# Nanobody variants against a bacterial group 1 truncated hemoglobin

The target is a bacterial group 1 truncated hemoglobin: MSKLFEKIGGRDAVNAAVDVFYNRVLADTRIKHFFEGIDMAAQRRKQIMFLTYAFGGPNTYDGKGMREAHEALVAQGLSDEHFDAVVENLGATLQELGVADELIQEAAAIAESTRLDVLLK

The starting nanobody is: QLQLVESGGGLVQAGGSLRLSCTASGSSSLMGWFRQGPGKEREFVAYIIVGDGSTYYADSVKGRFTISRDNAKNTLYLQMNSLKSEDTAVYYCAALLFRRYRSSYVWGKGTRVTVSS

Folding the sequences together gives this model.
Amino acid sequence: MSKLFEKIGGRDAVNAAVDVFYNRVLADTRIKHFFEGIDMAAQRRKQIMFLTYAFGGPNTYDGKGMREAHEALVAQGLSDEHFDAVVENLGATLQELGVADELIQEAAAIAESTRLDVLLK
Amino acid sequence: QLQLVESGGGLVQAGGSLRLSCTASGSSSLMGWFRQGPGKEREFVAYIIVGDGSTYYADSVKGRFTISRDNAKNTLYLQMNSLKSEDTAVYYCAALLFRRYRSSYVWGKGTRVTVSS
Repeated sequence: MSKLFEKIGGRDAVNAAVDVFYNRVLADTRIKHFFEGIDMAAQRRKQIMFLTYAFGGPNTYDGKGMREAHEALVAQGLSDEHFDAVVENLGATLQELGVADELIQEAAAIAESTRLDVLLK
Repeated sequence: QLQLVESGGGLVQAGGSLRLSCTASGSSSLMGWFRQGPGKEREFVAYIIVGDGSTYYADSVKGRFTISRDNAKNTLYLQMNSLKSEDTAVYYCAALLFRRYRSSYVWGKGTRVTVSS
């Protein structure tokens, strides 16, 4: 049982956040090119999975899968500054949705824990 | 200001164990250990998410090292078992600062671990 997932609003919070988050990253000139593409449904599904995990959801972390999913992006130049921008947009999304700062910090910590796998370090 | 003070380093023979400690003067949602070996870049060792206790380890230490935290003492630990010569490094405690939605790390001064063969 994840206390964060319940406190932040569970699946309903993920559903409320996904489009706000995606719109923010597509407006962020630092990172938007990593999120652009013709397969918008697949991209939205990836964002739902990320948000579910960062919100303390019940899914199991798969570090090998995380590394494999980001190999092409790292080859295109994905680095620490881009990861930082994604976490910044996550925080801004949650604040826009009225999530308490304490819970935002917990979600950011979970997102931060994925940095090394995302960046193949 | 959040400050981190490491202790517990020393000289140990290969196959031995050490336990590192890090006392923090404030709180953070993510704490961890990094290390820097001779002539190498600083590398990740382990994280703990303070809120739920979830842990993550570098592949090179998985199964041999255990990160833990004593909430009452605000102290982070790294239990290092089955030590190898390649574990020789200065070990740094790290804590996440998340301000205005930006991440940065506070670092301790480090504690030296030398593993002799």

All structures and binding outcomes here are computed predictions, not measurements.

## Trial 1: F98W/Y101L

In the starting nanobody, the current lead, Phe98 rests on the target's Val87, Gln105 and Ala108. Binder Tyr101 covers target Glu88, Gly91, Ala92, Gln95 and Ile104, hydrogen-bonding to Gln95. Enlarging the first to tryptophan and shortening the second to leucine is predicted to impair binding. No reliable pose emerges, possibly because the indole crowds the target's helices.

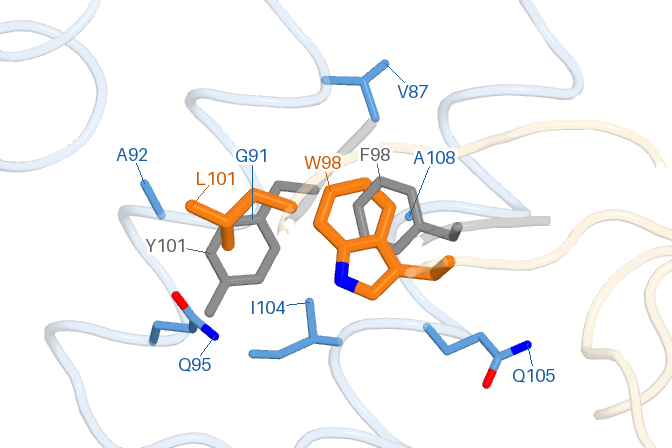
F98W/Y101L near target Val87, Gln95 and Gln105, with old side chains gray, new ones orange and target residues blue. Dashes in these pictures mark polar contacts in a single prediction; a bond that most other predictions lack is treated as absent in the text.

## Trial 2: S29T/Y105V

Binder Ser29 grazes target Gln105, Glu106 and Ala109, while binder Tyr105 lies against target Glu112 and hydrogen-bonds to it. The calculation disfavors their β-branched replacements. The variant cannot be placed with confidence, but valine's lack of a hydroxyl may contribute.

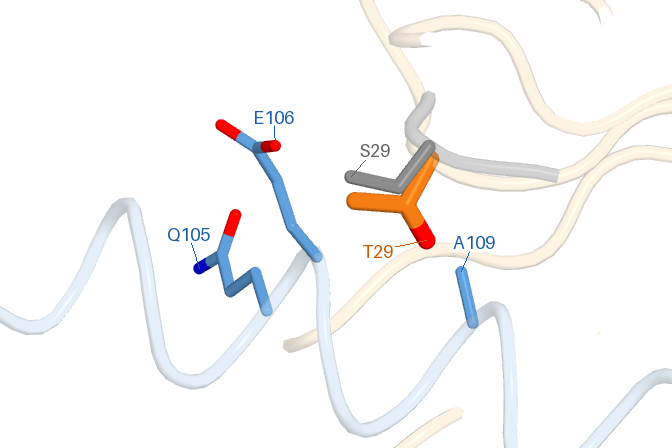
S29T, laid onto the current lead's pose, beside target Gln105, Glu106 and Ala109.

## Trial 3: L96Q/Y101W

Glutamine replaces binder Leu96, which touches target Ala109 and Glu112, and tryptophan replaces Tyr101 over target Gly91 and Ala92. Predicted binding is essentially unchanged, and neither mutation is kept. Gln96 retains only the Glu112 contact, whereas Trp101 reproduces the tyrosine's contacts, including the hydrogen bond. This largely preserved footprint probably explains the tolerance.

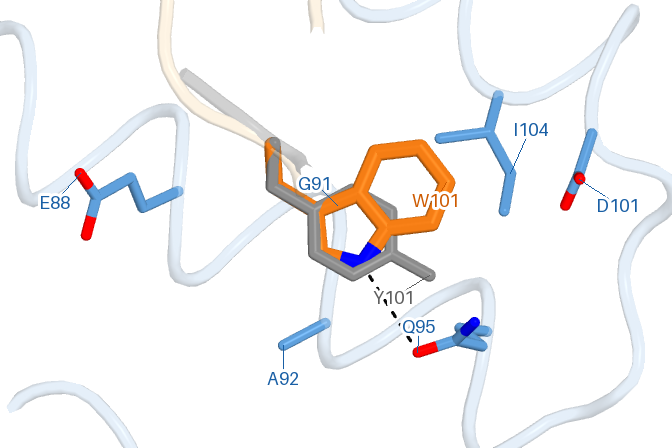
Y101W among target Glu88, Gly91, Ala92, Gln95 and Ile104.

## Trial 4: S29R/S103I

Two lightly engaged binder serines grow: Ser29, near target Glu106, and Ser103, which skims target Val87, Glu112 and Arg115. The pair is expected to reduce affinity. Without a dependable pose, the effect of the added charge cannot be separated from that of the added bulk.

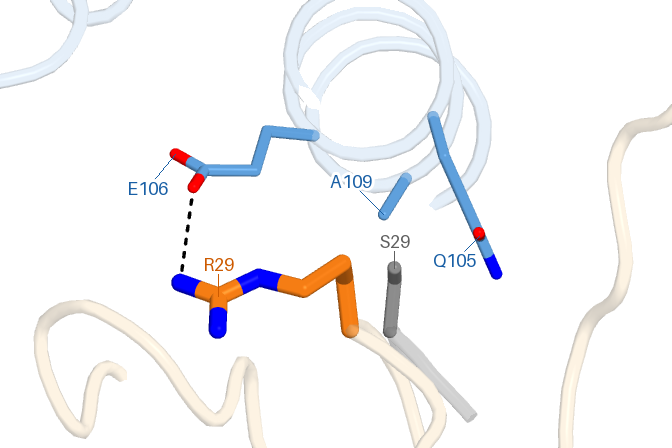
S29R beside target Gln105, Glu106 and Ala109.

## Trial 5: S29H/F98Q

Binder Ser29, at the edge of target Ala109, becomes histidine, and Phe98, on target Val87 and Ala108, becomes glutamine. This variant is disfavored by the calculation. Its contacts are unresolved, though a polar amide is plausibly a poor substitute for a ring against these nonpolar side chains.

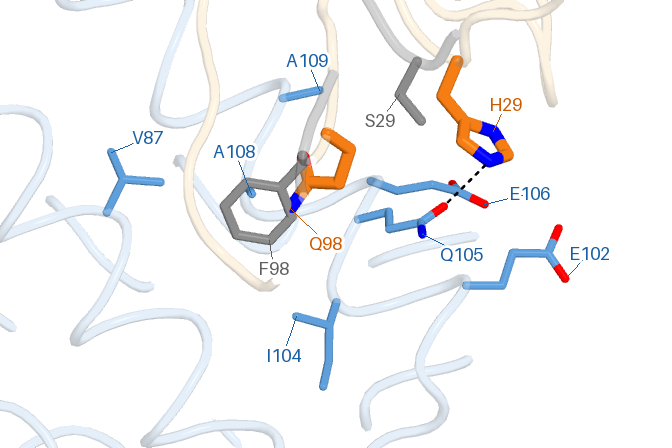
S29H/F98Q near target Val87, Gln105, Ala108 and Ala109.

## Trial 6: S29Q/L30Q

Glutamines replace the binder's peripheral Ser29 and its neighbor Leu30, which sits against target Ala109 and Glu112. The change is predicted to impair binding. No clear binding mode results, perhaps because the alanine's methyl group loses a hydrophobic partner.

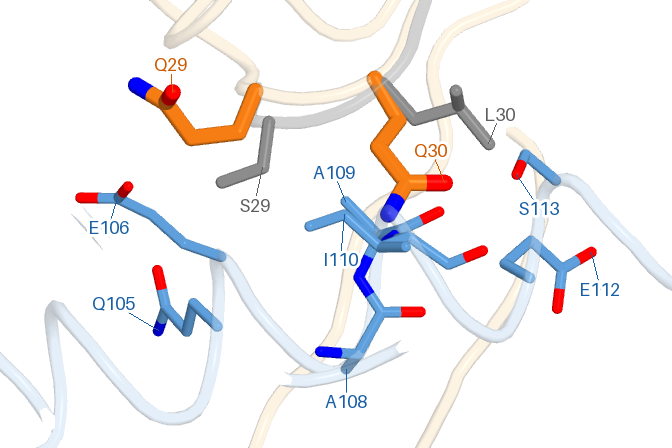
S29Q/L30Q, superimposed on the current lead's pose, near target Gln105, Ala109 and Glu112.

## Trial 7: Y101G/S103L

Binder Tyr101, which spans target Glu88 to Gln95, loses its side chain, while Ser103, near target Val87, becomes leucine. Reduced affinity is expected. The pose is uncertain, but glycine offers little packing surface and may also loosen the binding loop.

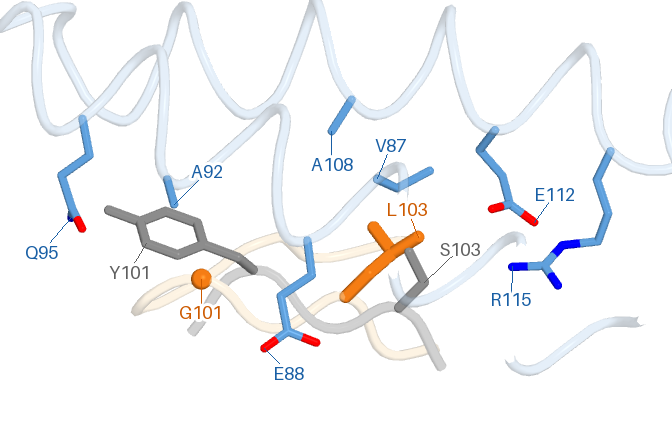
Y101G/S103L near target Val87, Glu88, Gln95 and Arg115.

## Trial 8: S29T/Y105W

Threonine replaces the marginally contacting binder Ser29, and tryptophan replaces binder Tyr105, the hydrogen-bond partner of target Glu112. The calculation disfavors the combination and gives no trustworthy pose. Tryptophan, like valine, may fail to mimic the phenol, although both variants also carry S29T, which could be responsible.

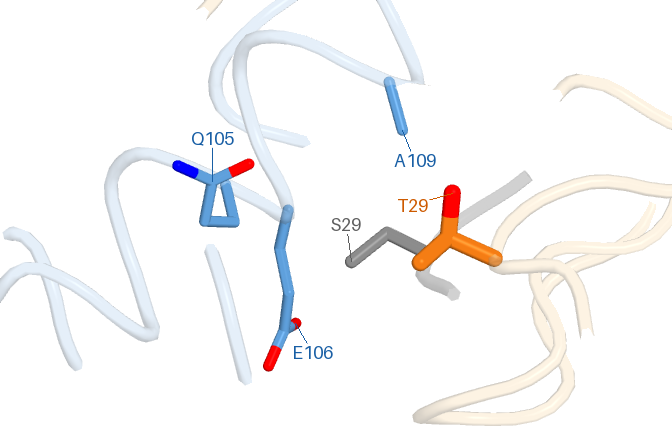
S29T alongside target Gln105, Glu106 and Ala109.

## Trial 9: Y47H/Y101P

Binder Tyr47 leans on target Ser113, and Tyr101 lies along the target helix bearing Gly91. Substituting histidine and proline, respectively, is predicted to impair binding. The new contacts are unknown; proline may distort the loop by restricting its backbone.

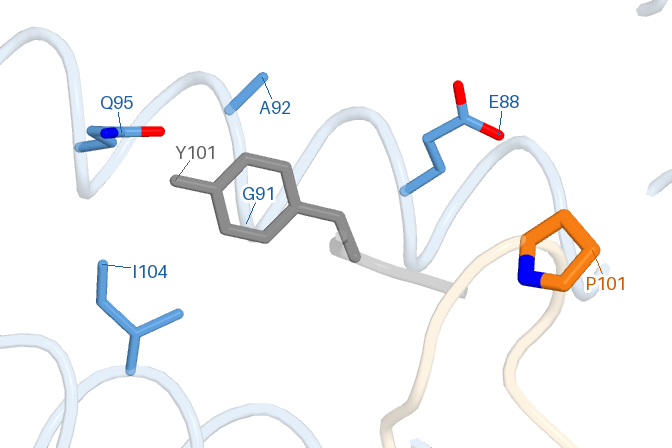
Y101P, laid onto the current lead's pose, near target Glu88, Gly91 and Gln95.

## Trial 10: L30Y/Y56R

Binder Leu30, against target Ala109 and Glu112, becomes tyrosine, while Tyr56, hydrogen-bonded to target Asp117, becomes arginine. These mutations are expected to reduce affinity. Arginine could in principle pair with the aspartate, but no credible pose supports this, and a ring at position 30 may be too bulky.

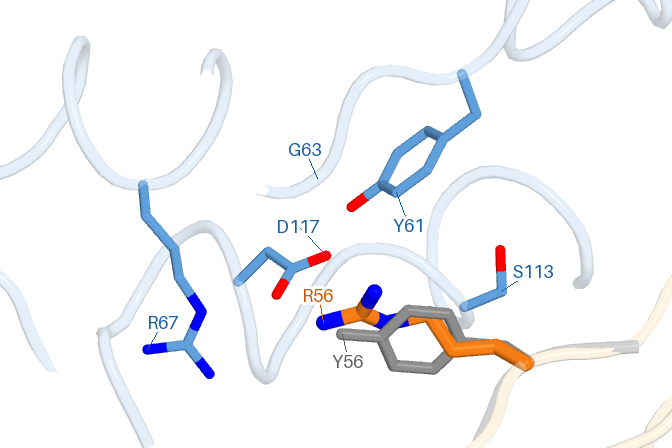
Y56R, superimposed on the current lead's pose, near target Arg67, Ser113 and Asp117.

## Trial 11: S29G/S103L

Glycine replaces binder Ser29, which brushes target Gln105, and leucine replaces Ser103, which brushes target Val87. The pair is disfavored by the calculation, and its placement is unresolved. The serines' slight contacts do not explain this; glycine might make its loop too flexible.

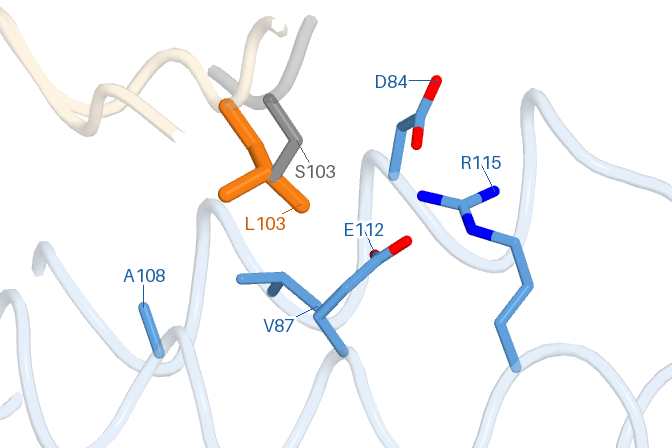
S103L among target Asp84, Val87, Glu112 and Arg115.

## Trial 12: L96W/Y105L

Binder Leu96 and Tyr105 both press on target Glu112, the tyrosine adding a hydrogen bond. With tryptophan and leucine in their places, impaired binding is predicted. No convincing pose remains, and either crowding at 96 or the missing hydroxyl at 105 could be the cause.

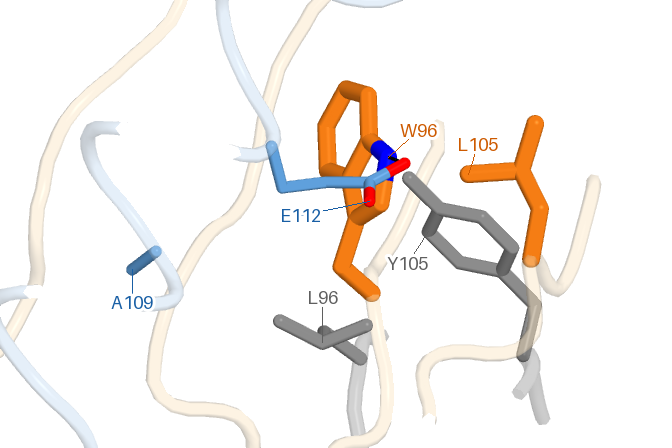
L96W/Y105L beside target Ala109 and Glu112.

## Trial 13: F98I/S103R

Binder Phe98, on target Val87, Gln105 and Ala108, becomes isoleucine, and Ser103, close to target Glu112 and Arg115, becomes arginine. Affinity is expected to fall. The geometry is uncertain, but isoleucine may cover less surface than the ring, and Arg115 may repel the new charge.

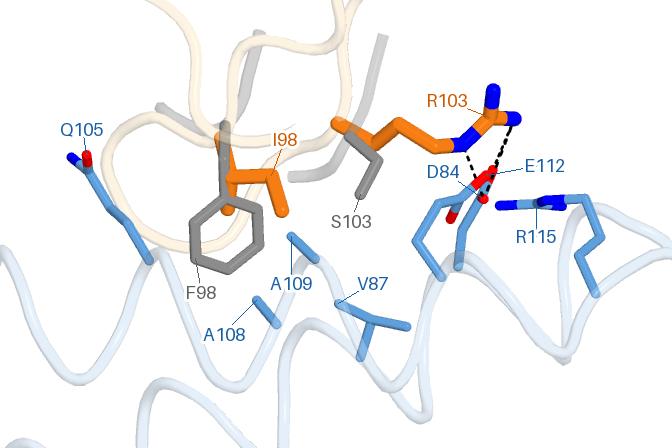
F98I/S103R near target Val87, Ala108, Glu112 and Arg115.

## Trial 14: I49L/Y101F

Binder Ile49, touching target Ile110, becomes its isomer leucine, while Tyr101, hydrogen-bonded to target Gln95, loses its hydroxyl. The calculation favors this variant, which becomes the current lead. Leu49 reaches target Ala109 as well as Ile110. Phe101 stays on target Glu88, Gly91, Ala92 and Gln95, giving up the hydrogen bond and the Ile104 contact. That bond therefore seems dispensable, and moving the branch point at 49 may improve the fit, though neither mutation is tested alone.

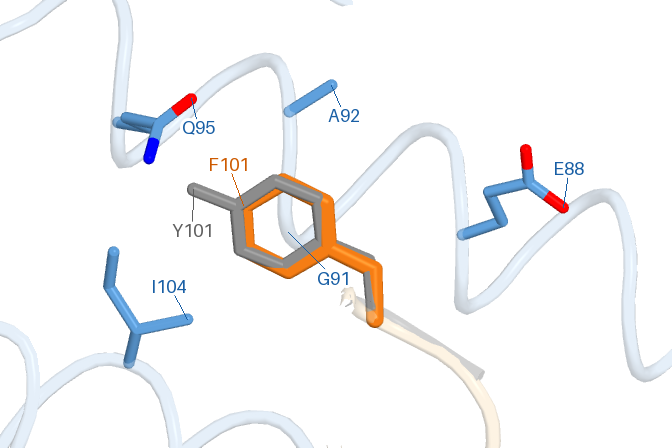
Y101F among target Glu88, Gly91, Ala92, Gln95 and Ile104.

## Trial 15: F101L/S103L

Leucines replace binder Phe101, lying along target Glu88 to Gln95, and Ser103, which scarcely reaches target Val87. The pair is predicted to improve binding and is carried into the current lead. Leu101 keeps target Glu88, Gly91 and Ala92 but releases Gln95, and Leu103 settles on Val87. Binder Leu30 also gains target Ser113, and binder Phe98 gains target Gly91 and Ile104.

A smaller hydrophobic residue at 101 and a larger one at 103 may together seat the loop more closely. Both leucines appeared earlier in disfavored pairs, suggesting that the accompanying mutations matter.

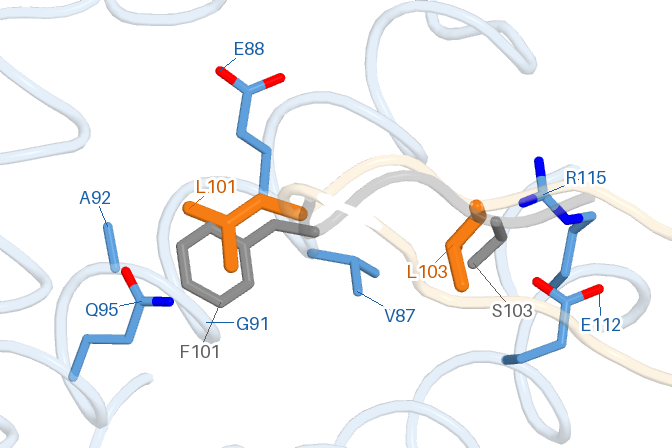
F101L/S103L near target Val87, Glu88, Gly91 and Ala92.

## Trial 16: L96R/L101G

Binder Leu96, on target Ala109 and Glu112, becomes arginine, and Leu101, on target Glu88, Gly91 and Ala92, becomes glycine. This is expected to reduce affinity sharply. No reliable pose is found, and losing two hydrophobic side chains probably outweighs any attraction to Glu112.

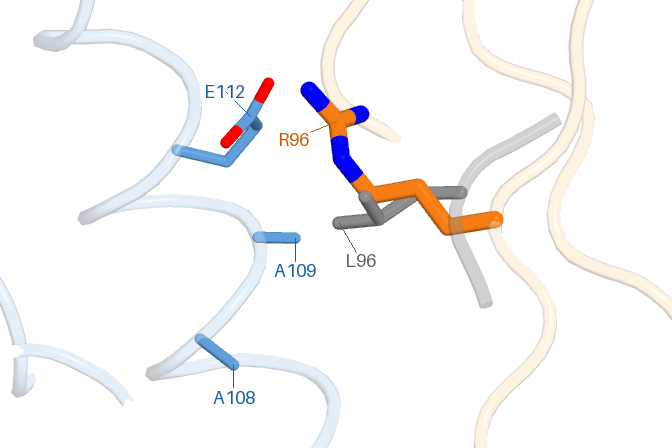
L96R, laid onto the current lead's pose, near target Ala108, Ala109 and Glu112.

## Trial 17: S29N/L30D

Asparagine replaces binder Ser29, still only grazing the target, and aspartate replaces Leu30, now against target Ala109, Glu112 and Ser113. The calculation strongly disfavors the result. Its contacts cannot be assigned, but a carboxylate here would likely sacrifice nonpolar packing and repel Glu112.

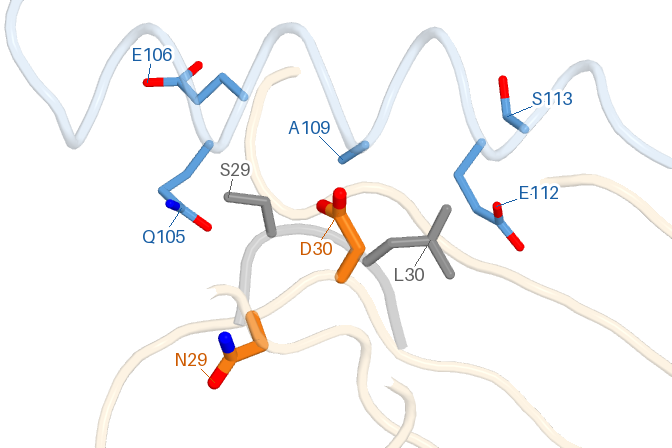
S29N/L30D, superimposed on the current lead's pose, near target Glu106, Ala109, Glu112 and Ser113.

## Trial 18: L96Y/L103F

Aromatic residues replace binder Leu96, beside target Ala109 and Glu112, and Leu103, on target Val87. Binding is predicted to be greatly impaired, with no well-defined pose. One or both rigid rings may be too large for spaces that accommodate leucine.

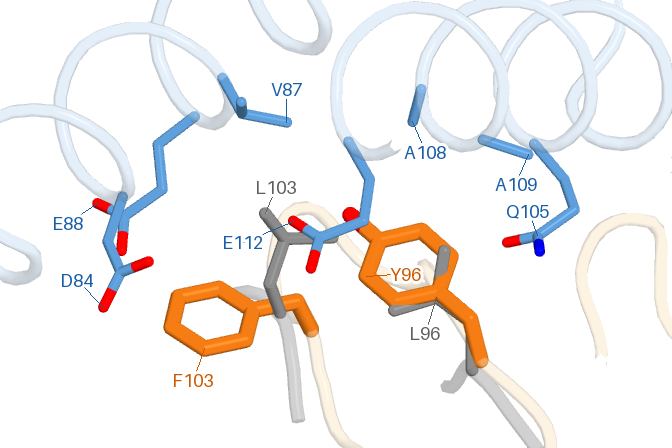
L96Y/L103F near target Val87, Ala109 and Glu112.

## Trial 19: L96E/L101I

Binder Leu96, contacting target Ala109 and Glu112, becomes glutamate, while Leu101, over target Gly91 and Ala92, becomes isoleucine. A large reduction in affinity is expected, so the current lead stands. The pose is undetermined; repulsion from Glu112 is a plausible cause, although β-branching at 101 may contribute.

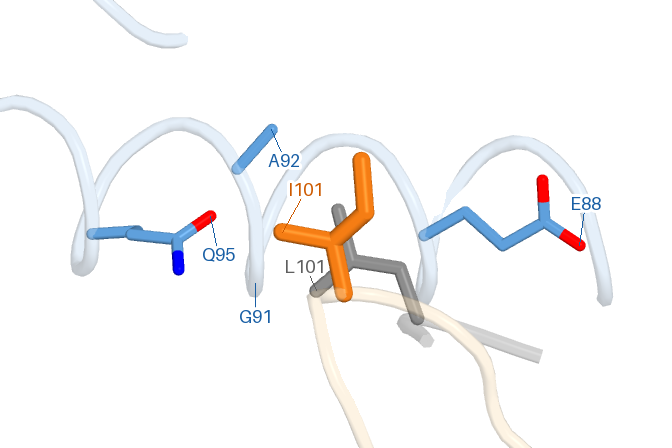
L101I beside target Glu88, Gly91, Ala92 and Gln95.

## What the predictions favor

The best design comes from trial 15 and carries I49L/Y101L/S103L. It is strongly favored over the starting nanobody by the calculation, with moderate confidence in the modelled interface.

Its sequence is: QLQLVESGGGLVQAGGSLRLSCTASGSSSLMGWFRQGPGKEREFVAYILVGDGSTYYADSVKGRFTISRDNAKNTLYLQMNSLKSEDTAVYYCAALLFRRLRLSYVWGKGTRVTVSS

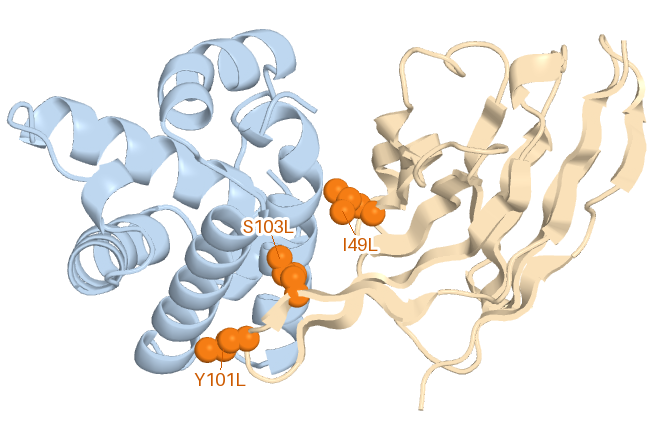
The whole final complex, with the target pale blue, the binder pale orange and the I49L/Y101L/S103L side chains as orange spheres.

The predictions favor closely fitted hydrophobic side chains against this helical surface. Binder Leu30, Leu49 and Leu96 surround target Ala109, while binder Phe44 meets target Leu116. Binder Phe98 bridges the target helix bearing Val87 and Gly91 and the one bearing Ile104 and Ala108, with a backbone hydrogen bond to target Gln105. Binder Leu101 and Leu103 extend the packing along the first of these helices. Position 101 accepts aromatic rings or leucine, depending on context, and appears not to need a hydrogen bond. Two binder tyrosines supply side-chain hydrogen bonds, Tyr105 to target Glu112 and Tyr56 now to target Tyr53.

Because the mutations come in pairs, the cautions for individual positions are inferences. The predictions argue against charged or aromatic residues at binder positions 30 and 96, glycine or proline at 101, and replacing Phe98 or Tyr105. Every variant altering Ser29 is also disfavored, despite its slight contact. They favor keeping that serine and both rings, with leucines filling the spaces at 30, 49, 96, 101 and 103.